Designing a minibinder against a Microascaceae membrane protein

The target comes from Microascaceae and belongs to the membrane-associated proteins in eicosanoid and glutathione metabolism.

Target sequence: MSSIALQIPQEYGYVILSGALTVLVGFWHGARVGPFRKRAGVPYPYLYASAEQTAAAKSQNEKDALYLFNCAQRGHGNFLEGHTSFLYLLLAAGLKYPVTSAALGAWWSFSRVLYAIGYTNVDKKNGTGRYIGSGQYISFLGLLGLTIKTGLDMVNA

Starting binder: SEDEELKEIAEKLEEKADFVYTFKFKDGPNGEKIDITTFIVPKDGEQFPAAFVDIDNGEDEDLFLIAANEEALDKVLEFLEEND

Structure prediction before any mutation:
């Protein structure tokens, strides 16, 4: 019979707080879409403005509002698509590397805010303004490596 | 060795990639040095992020080259060959 005695480092509290920050950033993404929806005039329950609505818009201001609404909504959706995976990596890597993981979580949250803001840049076609949030990749890929190391160490103990 | 090959690849990427960022930490039960070097390779109008995660406790070193999928890894290696 083999077993592993796991002690959670005291600094894991920073991991918990970093994870809570990701939840608050998630709420922010959702709340952020409301003003864009109102300016675009897209009623519930529609998730996005359609290509037909954009083509029918009578002014560039109307087209821009529809574009920015879709950008804000896509930014929110993209956050949700990646949030569960990130949270897992944060919590897992934090078991062994709590200070590093918490810092990467905070950096991810900051970068995700930049990603969403950059997505809603009217001067950037096809949402390419979102790349100002590319710092998120250091957090995601870094935590993936730390998670793998943590798991391998436990398996090989 | 594989670790030595990965270090050579990392050094080439640090010299040649447009967007290279390194975060450095000291953490873990053995006071490990953790270097996370992230690079974004532009190819065909897309971005291919990858990272080296280096974890060194003074006696042993673990180095990981991580990309989102095999295509991303292939594009990073292709970028290195084209810019060698």
């Amino acid at each position: 019979m083999s077993s592993i005695a796991l002690q959670i480092p005291q600094e894991y509290g920073y991991v918990i707080l970093s994870g809570a920050l990701t939840v608050l950033v998630g709420f922010w993404h959702g709340a952020r879409v409301g003003p864009f929806r109102k300016r675009a005039g897209v009623p519930y329950p529609y998730l996005y403005a359609s290509a037909e609505q954009t083509a029918a818009a009578k002014s560039q201001n109307e087209k821009d509002a529809l574009y920015l609404f879709n950008c804000a909504q896509r930014g929110h959706g993209n956050f949700l698509e990646g949030h569960t995976s990130f949270l897992y990596l944060l919590l897992a890597a934090g078991l062994k590397y709590p200070v590093t993981s918490a810092a990467l979580g905070a950096w991810w949250s900051f970068s995700r805010v930049l990603y969403a803001i950059g997505y809603t840049n009217v001067d950037k076609k096809n949402g390419t303004g979102r790349y100002i949030g590319s710092g998120q990749y250091i957090s995601f890929l870094g935590l993936l490596g730390l998670t793998i190391k943590t798991g391998l160490d436990m398996v090989n103990a | 060795s594989e670790d030595e090959e990965l270090k050579e690849i990392a050094e080439k990427l640090e010299e040649k990639a447009d967007f290279v960022y390194t975060f450095k930490f000291k953490d873990g039960p053995n006071g490990e040095k953790i270097d996370i070097t992230t690079f974004i390779v532009p190819k065909d109008g897309e971005q291919f992020p990858a990272a080296f995660v280096d974890i060194d406790n003074g006696e042993d070193e673990d180095l990981f080259l991580i990309a989102a999928n095999e295509e991303a890894l292939d594009k990073v290696l292709e970028f290195l060959e084209e810019n060698d």

Every structure and outcome here comes from computer prediction, and none from an assay.

Q: Round 1 is I36L+Q47M. The binder's Ile36, on strand 2, contacts target Leu104, Ile138 and Gly142; Gln47, on strand 3, meets target Tyr131. Where does the variant land relative to the starting design?

A: On par in the prediction, so the start remains the working design. Leu36 keeps the same partners, while Met47 finds no steady one. Binder Tyr21 gains a hydrogen bond to target Ser134, but Glu32 loses one to target Tyr97.

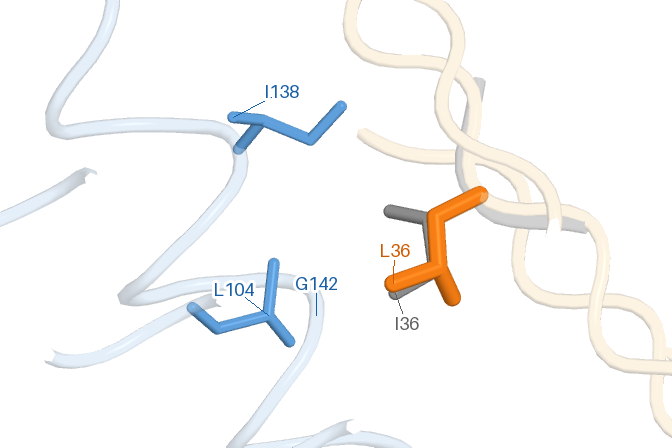
I36L beside target Leu104, Ile138 and Gly142, with the old side chain gray, the new one orange and target residues blue. Here and below, any dashes link polar atoms that lie close in one sampled model; some don't hold up in repeat predictions, and the text doesn't count them.

Q: Round 2 is T38A+A68L. Thr38, on strand 2, touches target Tyr137 and Ile138; Ala68, in a loop, has no steady partner. True or false: the variant is predicted to bind less tightly than the working design.

A: False; predicted binding tightens, and both substitutions stay. Ala38 keeps Ile138, Leu68 reaches target Phe140 and Leu141, and binder Tyr21 settles against target Trp107, Ser134 and Gly135. Added nonpolar packing may help, though neither substitution is tested alone.

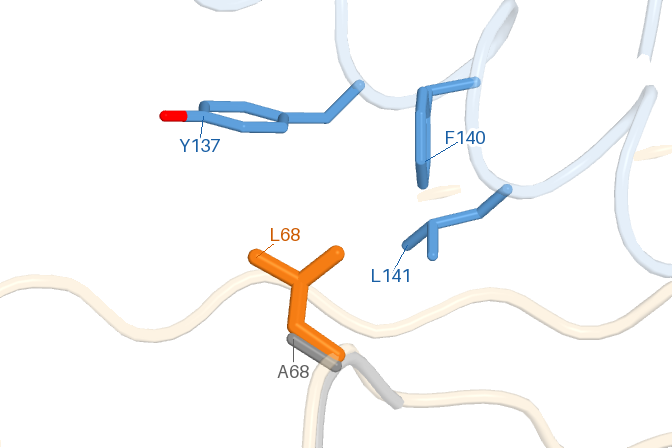
A68L beside target Tyr137, Phe140 and Leu141.

Q: Round 3 is F23M+Q47M+A50V. Phe23, on strand 1, lies against target Leu104, Trp107 and Ile138; on strand 3, Gln47 meets Tyr131 and Ala50 grazes Leu141. Is this predicted to be the better binder?

A: Yes, and all three carry forward. Met23 keeps Trp107 and Ile138, while Met47 and Val50 repeat their predecessors' contacts. Binder Tyr21 now hydrogen-bonds to Ser134, and Ile40 reaches Tyr137. Flexible methionine may let the sheet seat better, but the credit cannot be divided.

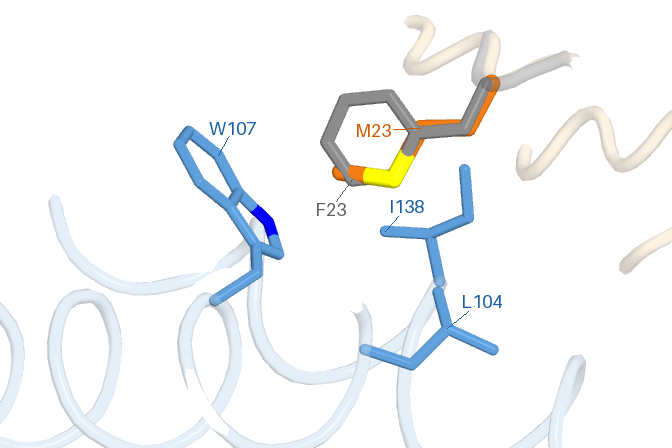
F23M beside target Leu104, Trp107 and Ile138.

Q: Round 4 is I40N. Ile40, on strand 2, rests on target Ser134 and Tyr137. Where does it land against the working design?

A: Below it in predicted binding. Asn40 only skims both residues; a polar amide probably covers the tyrosine ring less well than isoleucine does.

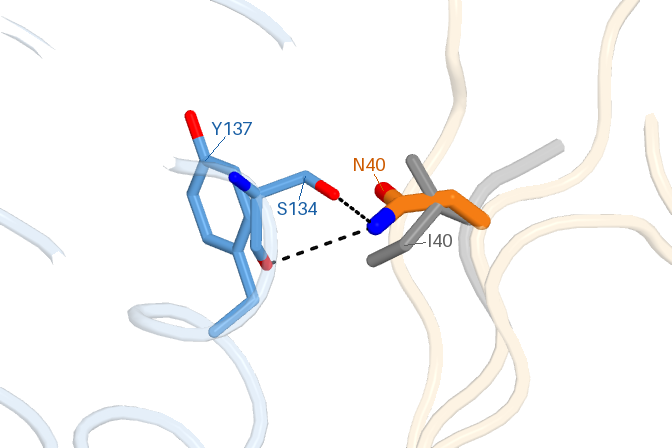
I40N beside target Ser134 and Tyr137.

Q: Round 5 is F25M+E32D+A51L. Phe25, on strand 1, covers target Thr100, Ala103 and Leu104. Glu32, on strand 2, touches Tyr97 and forms a salt bridge with Lys96. Ala51 meets Leu141. True or false: predicted binding weakens.

A: True, by a large margin. Met25 shifts to Val99 and Thr100, Asp32 trades the salt bridge for a hydrogen bond to Tyr97, and Leu51 adds Ile138. Binder Met23 leaves Trp107 and Ile138 for the patch Phe25 vacated, suggesting disturbed core packing.

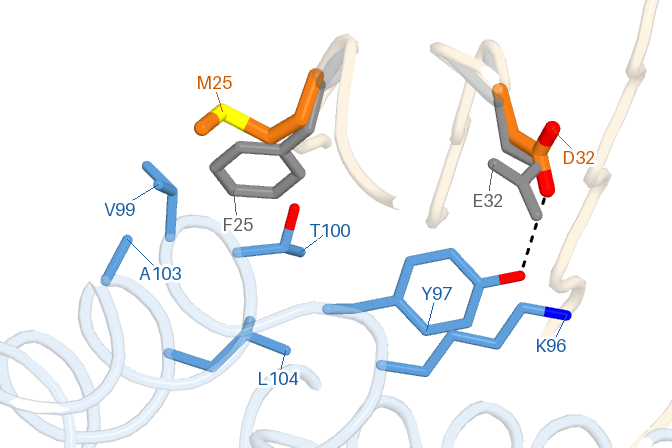
F25M+E32D beside target Lys96, Tyr97, Val99, Thr100, Ala103 and Leu104.

Q: Round 6 is I66V. Ile66, on strand 4, touches target Leu144. Is the variant predicted to bind better?

A: Yes, and Val66 joins the working design. It contacts both Leu141 and Leu144, and binder Pro49 also reaches Leu141, although Ile40, Val53 and Phe64 each lose a contact. The shorter side chain plausibly lets the sheet settle nearer Leu141.

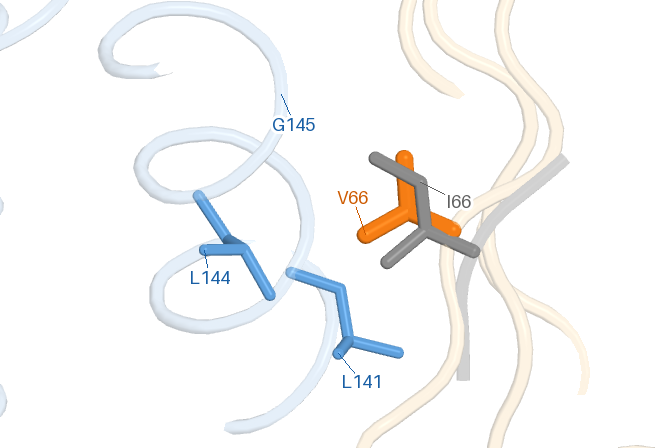
I66V beside target Leu141, Leu144 and Gly145.

Q: Round 7 is F19L+E32L+L68F. Phe19, on strand 1, contacts target Tyr131 and Ser134; Glu32 touches Tyr97; Leu68 meets Phe140 and Leu141. Where does this variant land?

A: Far below the working design in the prediction. Leu32 keeps Tyr97 and Phe68 adds Tyr137, but Leu19 merely brushes Ser134, and binder Tyr21 loses its hydrogen bond there. Loosening of strand 1 may outweigh the added contact.

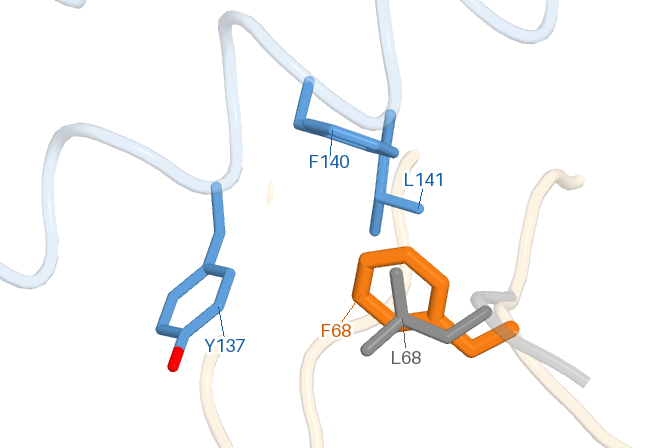
L68F beside target Tyr137, Phe140 and Leu141.

Q: Round 8 is Y21P+I55M. Tyr21, on strand 1, contacts target Trp107, Ser134, Gly135 and Ile138, hydrogen-bonding to Ser134 and the Gly135 backbone. Ile55, on strand 3, touches Leu146 and Lys149. True or false: the variant is expected to bind less tightly.

A: True, far less. Met55 adds Tyr97, but Pro21 retains only Ile138. Proline lacks tyrosine's aromatic ring and hydroxyl and suits strands poorly, making it the likelier cause.

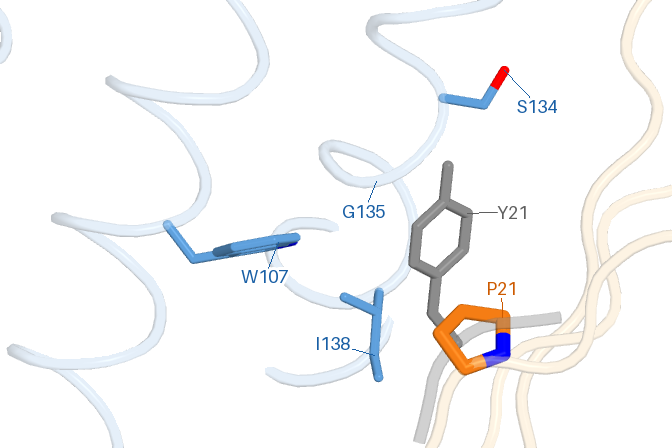
Y21P beside target Trp107, Ser134, Gly135 and Ile138.

Q: Round 9 is M23F+A38S+V66I. Met23 touches target Trp107 and Ile138, Ala38 touches Ile138, and Val66 meets Leu141 and Leu144. Is this predicted to be the better binder?

A: No, it is predicted far worse. Phe23 and Ser38 keep the same partners, while Ile66 loses Leu141 and binder Phe19 loses Tyr131. Undoing round 6 probably contributes, but the contacts hardly explain so large a drop.

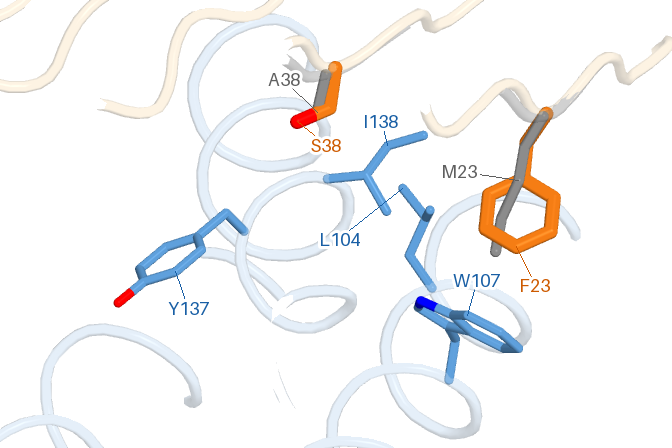
M23F+A38S beside target Leu104, Trp107, Tyr137 and Ile138.

Q: Round 10 is E32S. Glu32 lies along target Tyr97. Where does the variant land?

A: Below the working design in predicted binding. Ser32 scarcely reaches Tyr97, so glutamate's length probably matters, though other rounds leave its charge's role unresolved.

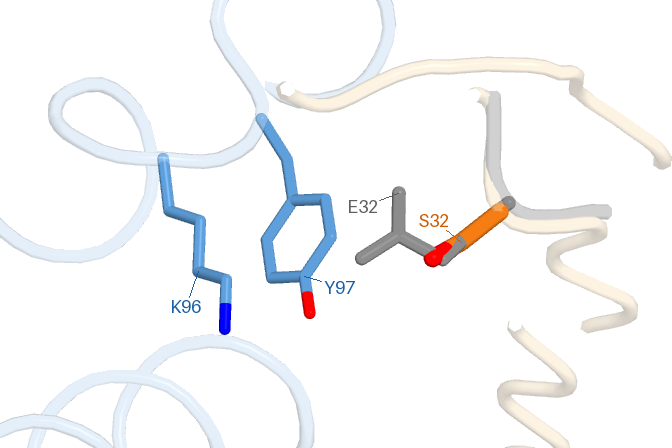
E32S beside target Lys96 and Tyr97.

Q: Round 11 is I40Y+V53T. Ile40 now only grazes target Ser134 and Tyr137; Val53, on strand 3, skims Leu141, Gly142, Gly145 and Leu146. True or false: predicted binding weakens.

A: True. Thr53 remains marginal, while Tyr40 packs against Ser134 and Tyr137 and hydrogen-bonds to the Ser134 backbone. Binder Tyr21, however, loses Trp107 and its own bond to Ser134, so the two tyrosines may compete.

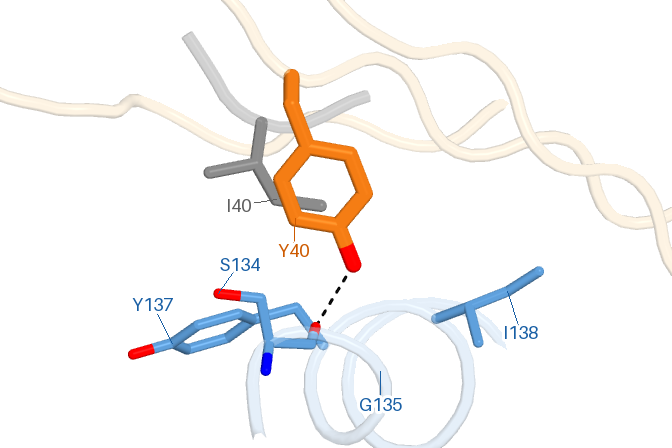
I40Y beside target Ser134, Gly135, Tyr137 and Ile138.

Q: Round 12 is D27E+I34E. Asp27, on strand 1, touches target Tyr97, Val99 and Thr100, hydrogen-bonding to the backbone of the latter two and to Thr100's side chain. Ile34, on strand 2, contacts Tyr97, Thr100 and Leu146. Is binding predicted to improve?

A: No, it is predicted worse. Glu27 preserves the hydrogen bonds and Glu34 adds one to Thr100. Yet Glu34 puts charge beside nonpolar Leu146, and binder Glu32 approaches the like-charged target Asp153; either could be costly.

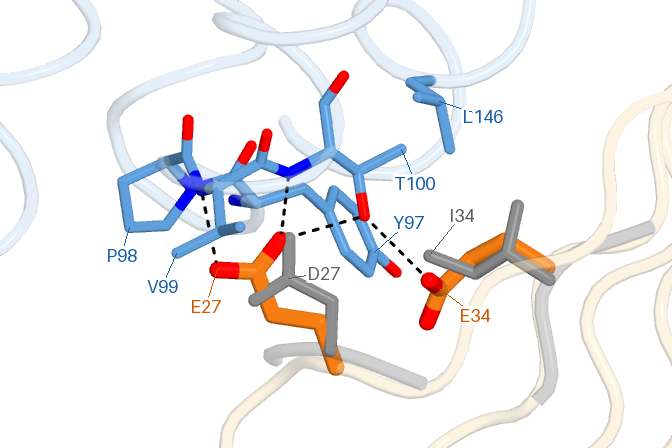
D27E+I34E beside target Tyr97, Pro98, Val99, Thr100 and Leu146.

Q: Round 13 is I34E+A38V+M47I. Ile34 contacts target Tyr97, Thr100 and Leu146, Ala38 meets Ile138, and Met47 meets Tyr131. Where does this one land?

A: Far below the working design, as modelled. Glu34 again bonds to Thr100, Val38 keeps Ile138, and Ile47 adds Tyr137. Binder Glu32 regains Lys96 but nears Asp153, and Tyr21 loses Trp107 and its Ser134 bond. Extra bulk at 38 may displace Tyr21, compounding the charge at 34.

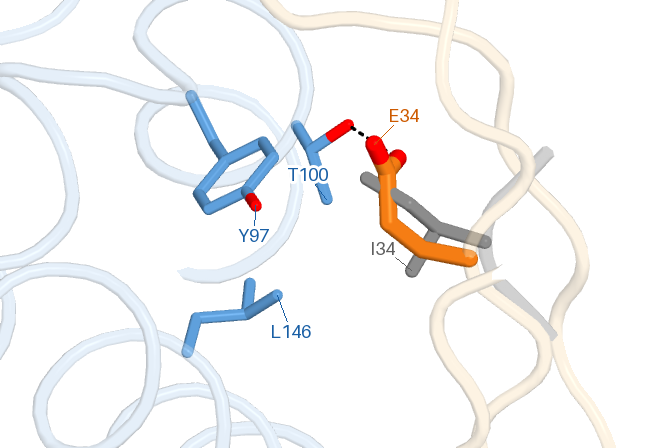
I34E beside target Tyr97, Thr100 and Leu146.

Q: Round 14 is D27M. Asp27 sits by target Tyr97 and hydrogen-bonds to Val99 and Thr100. True or false: the variant is predicted to bind less tightly.

A: True, much less. Met27 makes only glancing contact, and the hydrogen bonds vanish. The backbone amides of this helix probably want an oxygen acceptor, which aspartate and glutamate supply and methionine cannot.

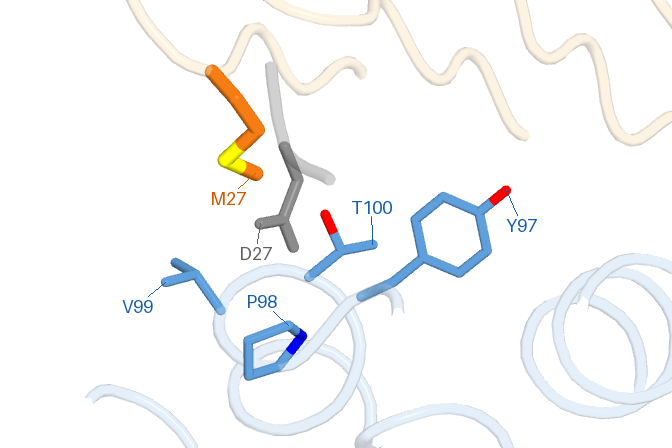
D27M beside target Tyr97, Pro98, Val99 and Thr100.

Q: Round 15 is F25V+E32D+I34V. Phe25 covers target Thr100, Ala103 and Leu104; Glu32 touches Tyr97; Ile34 meets Tyr97, Thr100 and Leu146. Is this predicted to bind better?

A: No, worse. Val25 moves to Val99 and Thr100, Asp32 hydrogen-bonds to Tyr97, and Val34 keeps only Tyr97. As in round 5, binder Met23 abandons Trp107 and Ile138, suggesting that Phe25's bulk holds its neighbor in place.

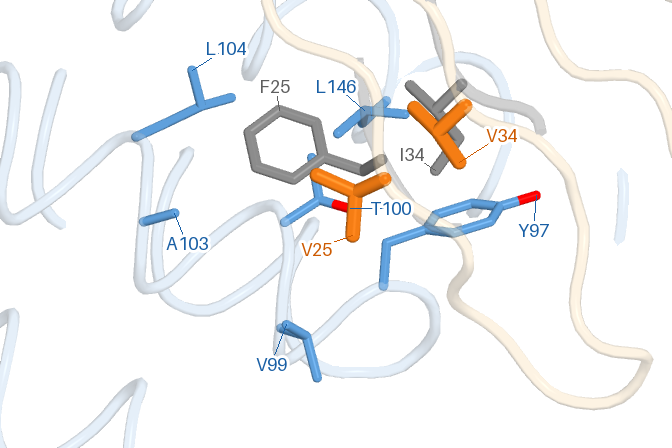
I34V+F25V beside target Tyr97, Val99, Thr100, Ala103, Leu104 and Leu146.

Q: Round 16 is Y21D+V66I. Tyr21 spans target Trp107, Ser134, Gly135 and Ile138; Val66 meets Leu141 and Leu144. Where does the variant land?

A: Below the working design in the prediction. Ile66 keeps both leucines and adds Gly145, but Asp21 only brushes Trp107 and Ile138. Losing tyrosine's ring and hydrogen bonds probably hurts, and round 6 implicates Ile66 too.

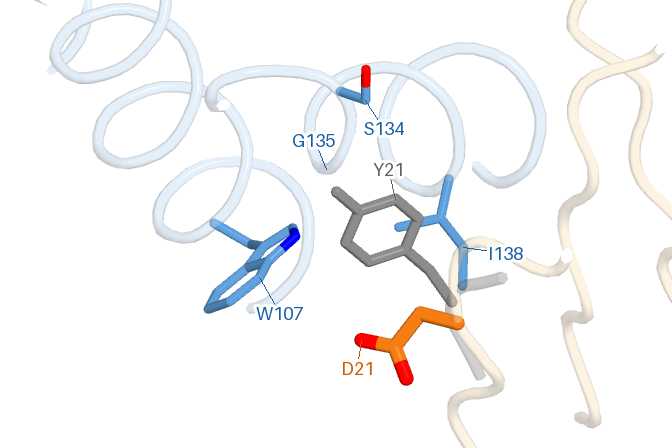
Y21D beside target Trp107, Ser134, Gly135 and Ile138.

Q: Round 17 is F64Y+L68A. Phe64, on strand 4, rests on target Lys149; Leu68 covers Phe140 and Leu141. True or false: predicted binding weakens.

A: True. Tyr64 keeps Lys149, while Ala68 loses Phe140 and hardly reaches Leu141. The uncovered nonpolar patch is the likelier explanation.

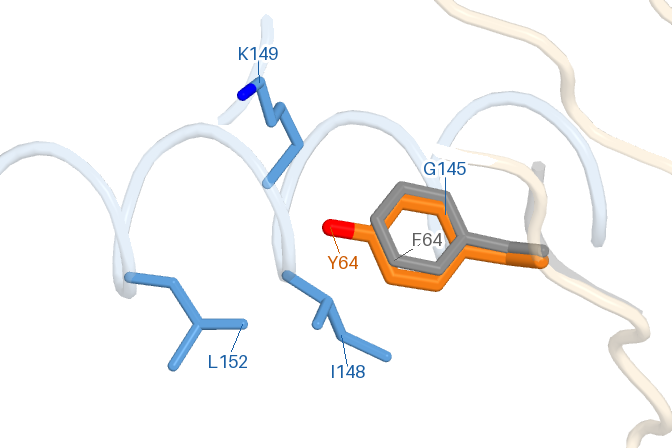
F64Y beside target Gly145, Ile148, Lys149 and Leu152.

Q: Round 18 is A38T+L68A. Ala38 touches target Ile138, and Leu68 covers Phe140 and Leu141. Is this predicted to be the better binder?

A: No, far worse. Ala68 again falls short, and although Thr38 adds Tyr137, binder Tyr21 loses Trp107 and its Ser134 bond. The steeper drop than in round 17 hints that alanine at 38 matters too.

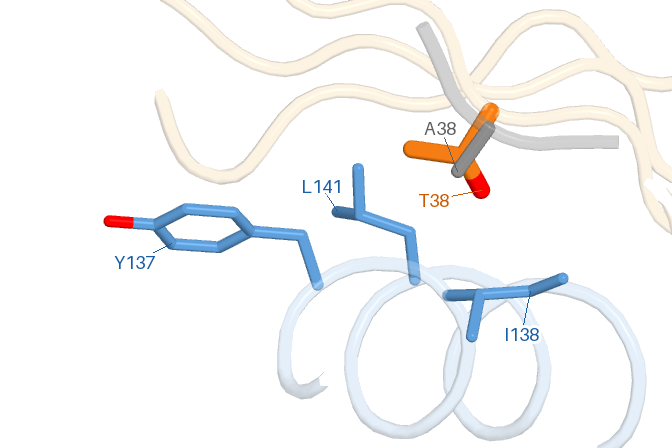
A38T beside target Tyr137, Ile138 and Leu141.

The best design is the one from round 6, carrying F23M+T38A+Q47M+A50V+I66V+A68L. It is predicted to bind far better than the start, with a confidently modelled interface.

Final binder: SEDEELKEIAEKLEEKADFVYTMKFKDGPNGEKIDITAFIVPKDGEMFPVAFVDIDNGEDEDLFLVALNEEALDKVLEFLEEND

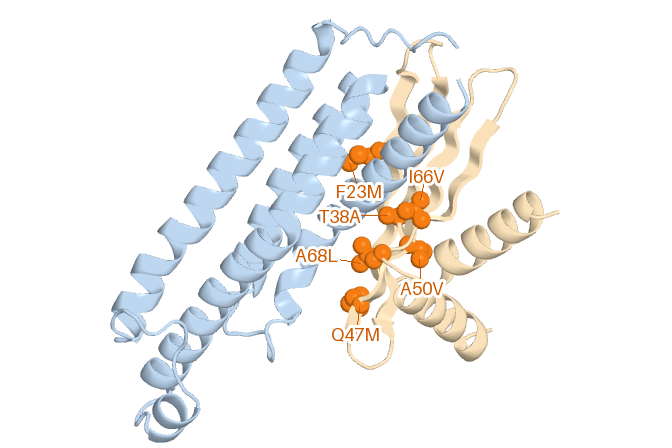
The final complex, with the target pale blue, the binder pale orange and side chains that differ from the start as orange spheres.

Against this target's helices, the predictions favor a largely nonpolar sheet with polar anchors on strand 1. Binder Asp27 supplies acceptors for target Val99 and Thr100, while Tyr21 offers a ring to Trp107 and a hydroxyl to Ser134 and Gly135. Between them, the favored designs have bulky Phe25 over Ala103 and Leu104, and Met23 against Trp107 and Ile138.

Elsewhere they favor nonpolar Ile34 by target Leu146, small Ala38 at Ile138, compact Val66 on Leu141 and Leu144, and Leu68 reaching Phe140. At the edges, binder Glu32 is preferred to short serine, and Ile40 to asparagine.

The predictions disfavor removing either polar anchor and, on the evidence of combined substitutions, shrinking 25 or 68, charging 34, or enlarging 38 or 40. A new contact tends not to pay when it comes with Tyr21 or Met23 being dislodged.